Designing a minibinder against a LytR protein from Mumia

The target is the LytR cell envelope-related transcriptional attenuator from Mumia. The site takes in a hydrophobic helix near its N-terminus, the loop that follows, and a patch of strands and loops farther along the chain.

Target sequence: MSRGLRTFLTMAVLVAVFAGGTWYGVRLLVSDPPGLPEAGADLTCRNRTLESGEQLTAREVRVNVLNASGASGIANRTMINLEARGFQPGEIGNATEDTKVKNVQIVARRPNRVDARLVAAQFKGKKTYQEGTPEGEATVLVIVGDDYKGLRKKAKAPQAMKAKNRVTICVPQATPVDVG

The binder has 75 residues, arranged as two helices joined by a loop.

Starting sequence: SMLIEMMKATWMAPRRMYKRRMRKVKRKMKEVKRRGGSKRRAEKLKKKEERYQLAEPILNFNLLIIKIAEEIEAN

Structure prediction before any mutation:
Amino acid sequence: MSRGLRTFLTMAVLVAVFAGGTWYGVRLLVSDPPGLPEAGADLTCRNRTLESGEQLTAREVRVNVLNASGASGIANRTMINLEARGFQPGEIGNATEDTKVKNVQIVARRPNRVDARLVAAQFKGKKTYQEGTPEGEATVLVIVGDDYKGLRKKAKAPQAMKAKNRVTICVPQATPVDVG
Amino acid sequence: SMLIEMMKATWMAPRRMYKRRMRKVKRKMKEVKRRGGSKRRAEKLKKKEERYQLAEPILNFNLLIIKIAEEIEAN
């Protein structure tokens, strides 16, 4: 085999390996491989701008719930109860050991915003507030602690709340998955 | 040669992408620790970091491929 042909074949192999490596490396960086079903469709939100006095309903608020108490199952039960009031379910889980919550802590990018206020109004007792970005597509995070007092009676808790100021909130998207 | 220069240009973008994405993941992990976030979310971020760490040796190997190609052209 001539030197020129050998060099050409060697370079072709190297280019193929480089192209494969580049493709595979980028696939690792972009997350899931193509062709695998996504675990739950990526439920995105859409921006909705509320003018002062416009109502935000529970259906337009996605909530995460974390358990910071010693009792098991409280986050799941709280999420079920919030869903029964119209709130969209987000993630459920356990808070890290660094989390210190007595009754309920409300975490949101803007804790005084109408979405956070609506969620806070569902709970009995004293609530603490913390500025933060909830994970996933939720705009409000609820952390329940050891002294958790539960939800107010459904009849006493608001189903909607008026925005005090013009605000833009990322509200849950209507079902992106066809019913079939 | 033109081929070698194309390979070098093609190598740079995924490397920058890796650095940006790894920095973003590490920042999110730090935020979750400070806020007392979800253990499930922290675990997901850790798995994402591990996945990105697999990409680093692959991208470094591509640099070796470029250097080998340069040496072959020189001879």
């Amino acid at each position: 085999m001539s030197r020129g042909l050998r060099t050409f074949l060697t370079m072709a192999v190297l280019v193929a390996v480089f192209a494969g490596g580049t493709w595979y490396g980028v696939r690792l960086l972009v997350s899931d491989p193509p062709g695998l079903p996504e675990a739950g469709a990526d439920l995105t939100c859409r921006n909705r701008t509320l003018e002062s006095g416009e109502q935000l309903t529970a259906r337009e608020v996605r909530v995460n719930v974390l358990n910071a108490s010693g009792a098991s199952g409280i986050a799941n039960r709280t999420m079920i109860n919030l869903e029964a009031r119209g709130f969209q379910p987000g993630e459920i889980g356990n808070a890290t050991e660094d989390t210190k919550v007595k009754n309920v802590q409300i975490v949101a990018r803007r804790p005084n915003r109408v979405d956070a206020r609506l969620v806070a109004a569902q709970f009995k007792g004293k609530k603490t507030y913390q500025e933060g970005t909830p994970e996933g597509e939720a705009t409000v995070l609820v952390i329940v602690g050891d002294d958790y007092k539960g939800l107010r009676k459904k009849a006493k808790a608001p189903q909607a709340m008026k925005a005090k100021n013009r605000v833009t909130i990322c509200v849950p998207q209507a079902t992106p998955v066809d019913v079939g | 040669s033109m081929l070698i220069e194309m390979m070098k240009a093609t190598w740079m973008a995924p490397r920058r992408m890796y650095k940006r994405r790894m920095r973003k993941v590490k920042r999110k992990m730090k935020e979750v620790k400070r806020r007392g976030g979800s253990k499930r979310r922290a675990e997901k971020l850790k798995k994402k970091e591990e996945r990105y760490q697999l990409a680093e040796p692959i991208l470094n190997f591509n640099l070796l491929i470029i250097k080998i190609a340069e040496e072959i052209e020189a001879n």

Every verdict on binding comes from a prediction, and the structures too are computed rather than measured. Each variant is made from the best design so far, the parent sequence, and compared with it.

With G36H in place, the binder is predicted to match the parent sequence. This puts a side chain on a flexible position in the binder's loop, but neither version can be placed reliably on the target, so G36 stays.

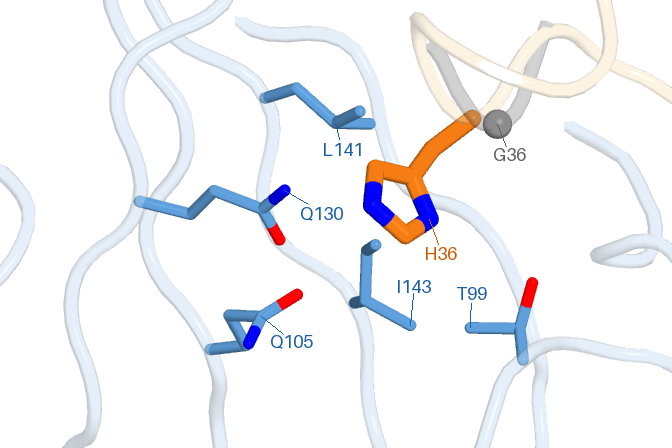
G36H near target T99, Q105 and Q130, with the old binder laid onto the new pose, the old side chain gray, the new one orange and target residues blue. Only one of the repeated predictions is pictured each time, with dashes for its possible hydrogen bonds; the text follows the consensus of the predictions, so the two can differ.

According to the prediction, L3Q/I72F makes the binder no better or worse at holding the target. The first helix gains a polar group and the second an aromatic ring, yet the binder's placement remains uncertain. Neither replacement is kept.

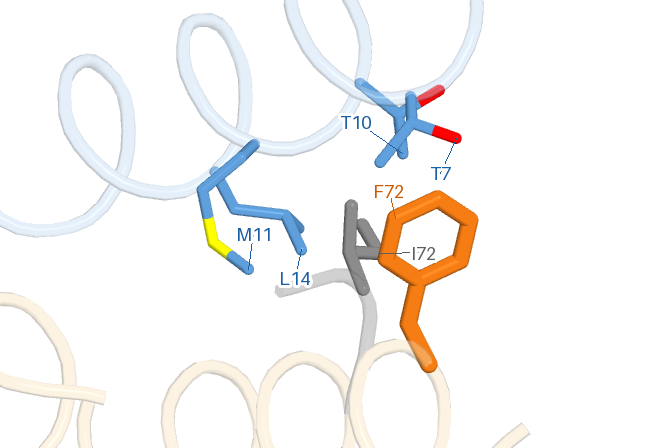
I72F with target T7, T10, M11 and L14.

I66L is computed to be neutral for binding. It only moves the branch point of a hydrophobic side chain in the binder's second helix, and the leucine finds no lasting target contact. The parent sequence is unchanged.

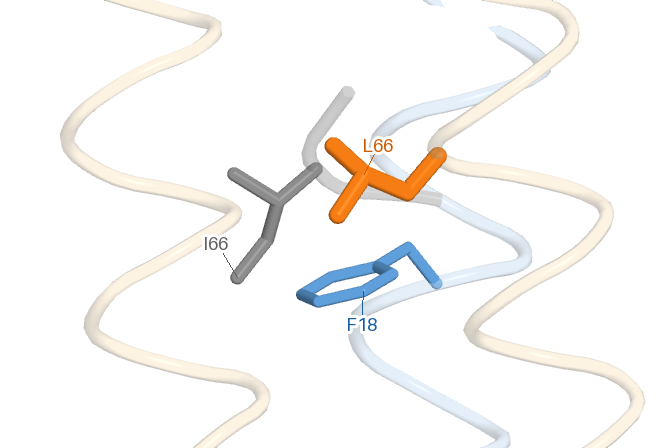
I66L beside target F18.

Here's what P14N does to this binder: it raises predicted affinity. The previously uncertain binder now has a defined placement, with N14 in its first helix just brushing target T22, V26 and L29. Such light contact suggests that the benefit comes from removing proline, which lacks the backbone NH needed for helical hydrogen bonding and can distort a helix. This variant becomes the parent sequence.

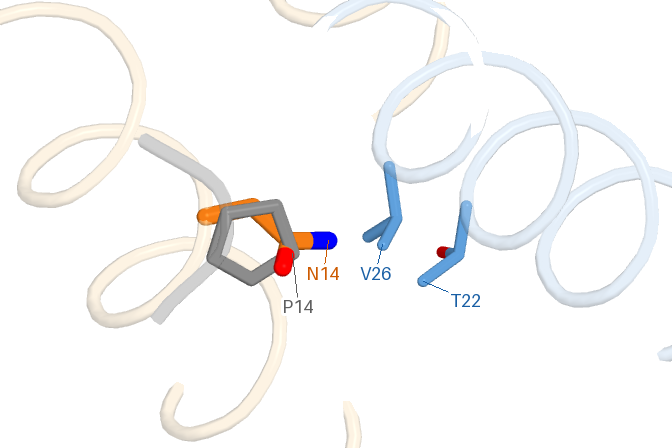
P14N with target T22 and V26.

Incorporating I68V is not expected to alter affinity. In the binder's second helix, both isoleucine and the smaller valine rest against target L14, so the extra carbon seems dispensable. I68 stays.

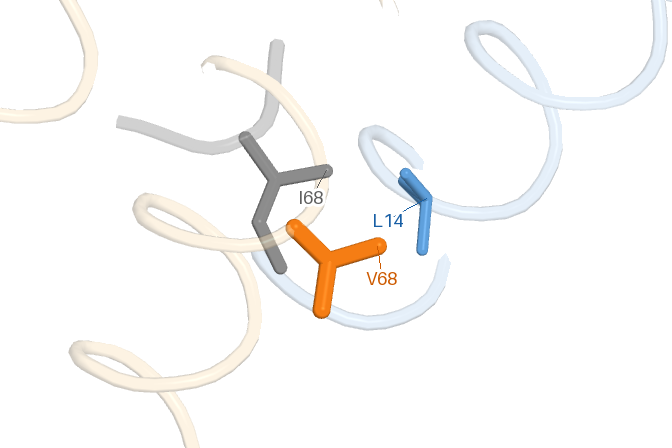
I68V beside target L14.

With K48R in place, the binder comes out level with the parent sequence in the prediction. Binder K48, in the second helix, forms a salt bridge with target D32 and lies against target L36. Arginine keeps the charge pairing and loses the packing at no apparent cost. It is not adopted here.

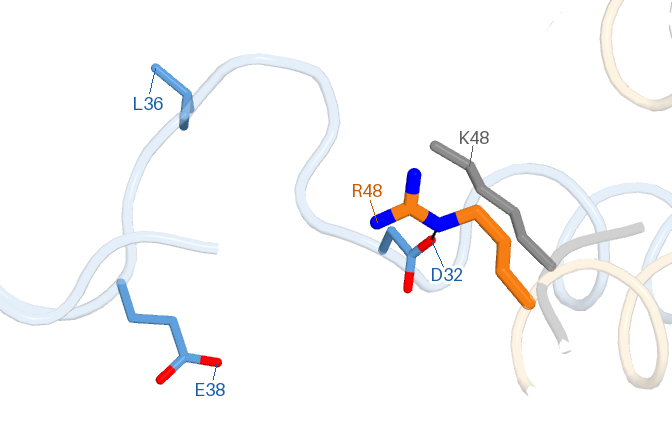
K48R with target D32, L36 and E38.

As modelled, A13K/R40K leaves the binder's hold on the target about the same. Position 13 in the first helix has no persistent contact as either residue, while lysine at 40 in the second gives up only a glancing touch of target E91. Both are set aside.

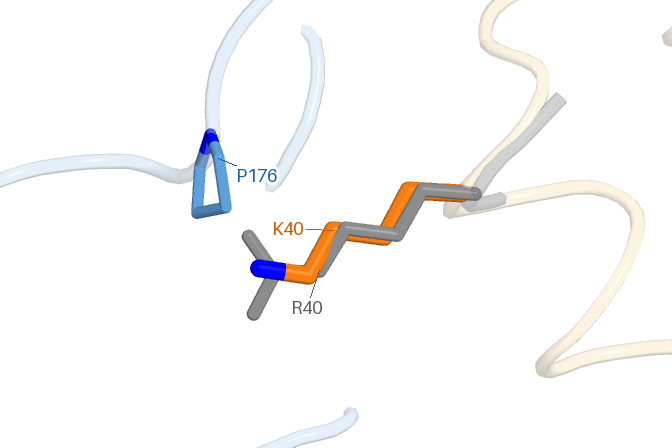
R40K near target P176, with the old binder laid onto the new pose.

Y18F/N62Y is predicted to be strongly unfavorable for binding. In the parent sequence, Y18 in the first helix leans on target L29. Binder N62, in the second, sits against target F18 and hydrogen bonds to its backbone and to target T22. With the pair replaced, the binder has no reliable placement. A bulky ring at 62 could disrupt that close polar fit, but this variant cannot separate that from the loss of the hydroxyl at 18. Both are dropped.

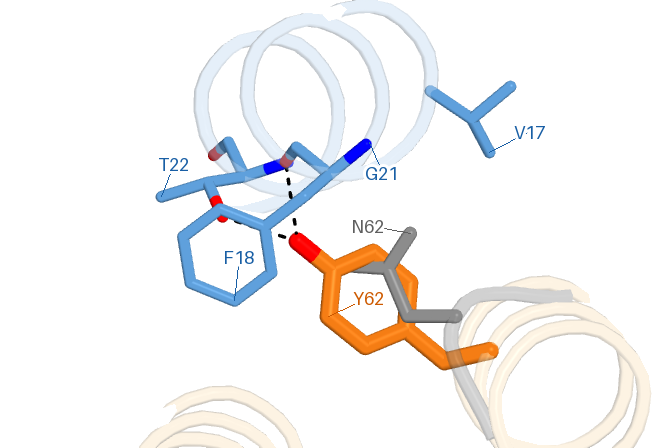
N62Y with target V17, F18, G21 and T22.

As for R40F, it keeps computed affinity about where it was. Binder R40 only grazes target E91, and phenylalanine finds no steady partner. Although the binder shifts on the target, this side chain appears to contribute little, and R40 is retained.

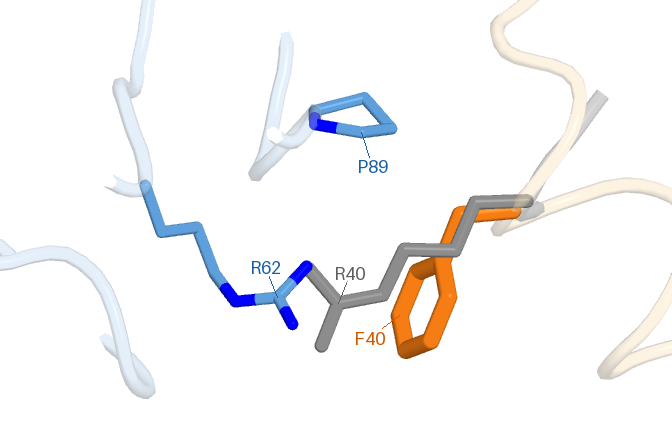
R40F near target R62 and P89, with the old binder laid onto the new pose.

Incorporating N62F is expected to reduce affinity sharply. The binder again loses its defined placement, so a ring at 62 is enough to do the damage with binder Y18 intact. Neither phenylalanine nor tyrosine can reproduce the amide's hydrogen bonds to target T22 and the F18 backbone, and both are probably too large for this spot. N62 stays.

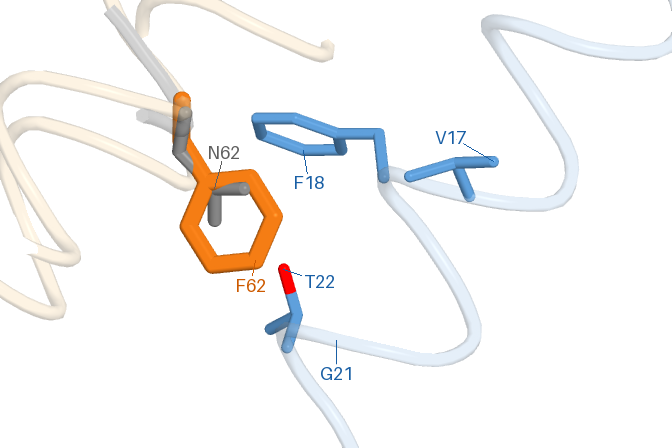
N62F with target V17, F18, G21 and T22.

With I66V/I68V in place, the binder matches the parent sequence in predicted binding. On its second helix, V66 still meets target F18, while V68 now only skims target L14. Modest trimming seems tolerated here, but it brings no gain and is not kept.

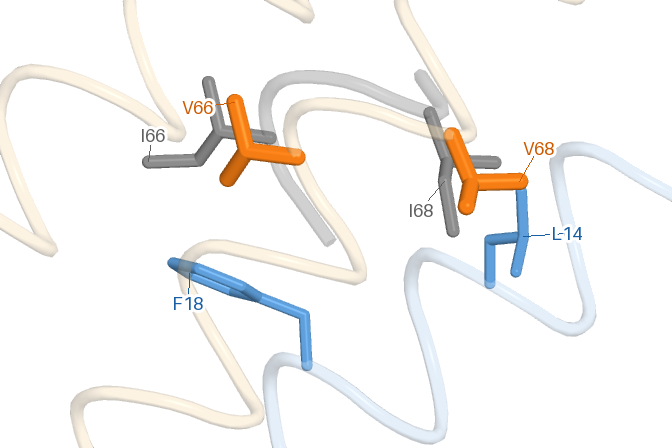
I66V/I68V with target L14 and F18.

According to the prediction, R21Q neither tightens nor loosens the binder's hold. R21, in its first helix, hydrogen bonds to the backbone of target L29 and lies across target L29 and V30. Glutamine keeps only the L29 packing, and binder M17 loses contact with target V26. Those lost interactions apparently count for little. The parent sequence stands.

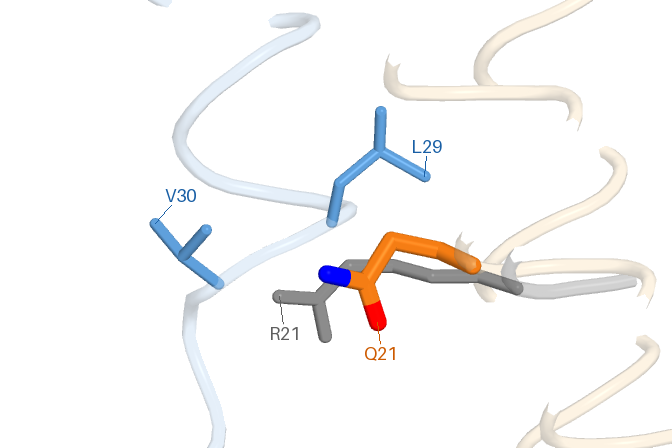
R21Q with target L29 and V30.

M7L/R34A, both in the binder's first helix, is neutral for modelled binding. Leucine covers target F18 as methionine does, and alanine gives up a faint contact with target Q130. Elsewhere, binder I65 picks up target F18 and binder M17 leaves target V26. Neither replacement carries forward.

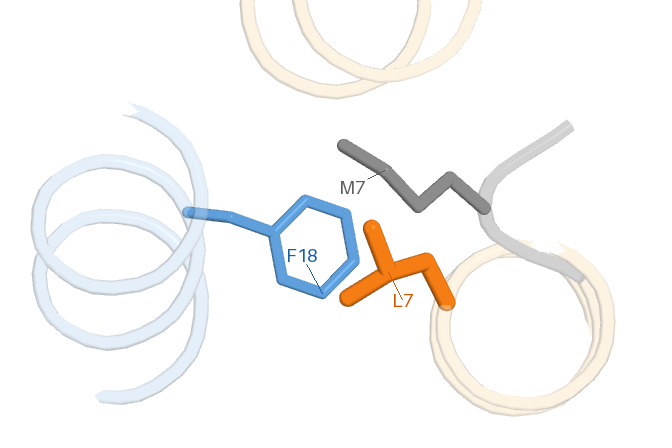
M7L beside target F18.

Here's what A13K does on its own: it leaves predicted affinity unchanged. Neither side chain engages the target steadily, and a new salt bridge between binder K48 and target E38 brings no evident advantage. A13 stays.

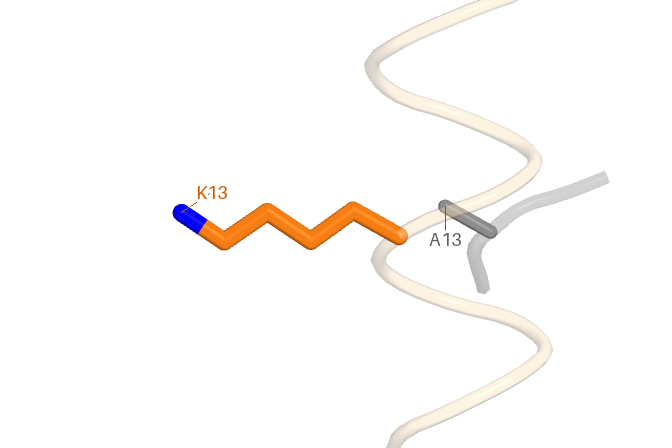
A13K, with no target residue close enough to be drawn.

Incorporating K44R/K48R is expected to boost affinity. Both sit in the binder's second helix, facing the loop after the target's helix. R44 keeps the lysine's packing against target L36 and trades a hydrogen bond to the backbone of target G35 for a salt bridge with target E38. R48 loses the salt bridge with target D32 and the contact with L36, and only brushes target D32 and P33. Meanwhile binder K47 settles against target P33, and binder M17 parts from target V26.

Since K48R alone is neutral, K44R likely matters, either by itself or together with R48. Arginine's longer reach and broad charged group may suit this acidic loop. The pair goes into the parent sequence.

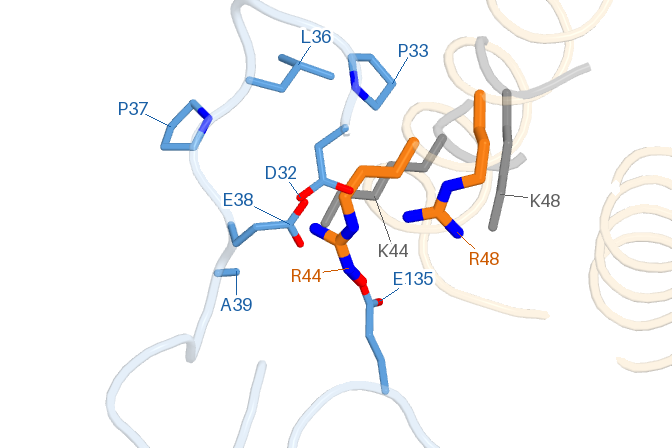
K44R/K48R with target D32, P33, L36 and E38.

With R41Y in place, the binder is predicted to outperform the parent sequence by a wide margin. Both side chains, near the start of the second helix, lie against target E135, so the contact changes are elsewhere. Binder E31 gains a hydrogen bond to the backbone of target T133, and binder R34 gains hydrogen bonds to target Q130 and the E131 backbone. Binder K47 leaves target P33, while binder R51 loses its hydrogen bond to the backbone of target S31 and its packing against target D32.

The flat, less flexible tyrosine may seat this end of the binder more firmly, though its own contact does not explain so large a gain. Y41 is kept.

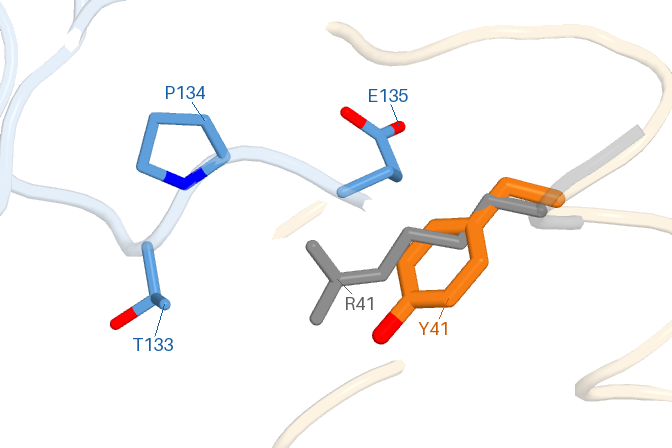
R41Y with target T133, P134 and E135.

The best design overall carries P14N/R41Y/K44R/K48R. It is predicted to bind far better than the starting sequence, and its interface is modelled with confidence.

Final sequence: SMLIEMMKATWMANRRMYKRRMRKVKRKMKEVKRRGGSKRYAERLKKREERYQLAEPILNFNLLIIKIAEEIEAN

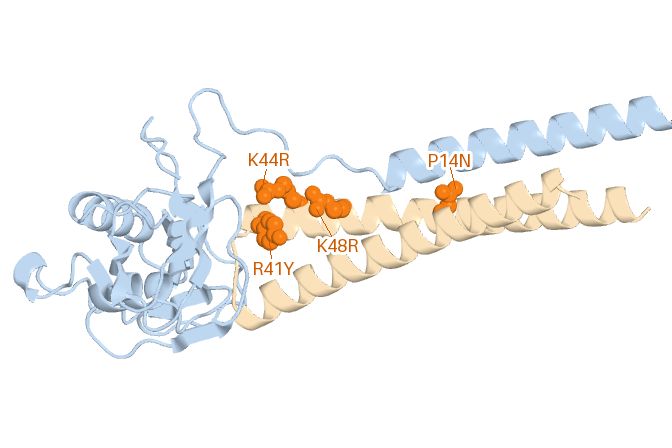
The final complex, with the target pale blue, the binder pale orange and the side chains that differ from the start as orange spheres.

For this target, the predictions favor a hydrophobic face running along its N-terminal helix. Binder M7, T10, W11 and I66 surround target F18, binder I65, I68, A69 and I72 cover target M11 and L14, and binder M17, Y18, Y52 and A55 gather around target L29. Conservative hydrophobic replacements at 7, 66 and 68 are tolerated. Within that face, position 62 favors a compact hydrogen-bonding side chain, asparagine, for target T22 and the F18 backbone.

Toward the binder's loop, the favored contacts are more polar. Binder E31, R34 and R35 engage the target stretch from Q130 to E135, and the backbone of binder G37 and K39 pairs with that of target T96 and N94. The predictions prefer tyrosine at 41 against target E135, and the arginine pair at 44 and 48 by the acidic loop, although R44 ends up against target P34 without its salt bridge. The replacements tried at binder positions 13, 21 and 40 offer nothing. The things to avoid are proline at 14 in the first helix and an aromatic ring at 62.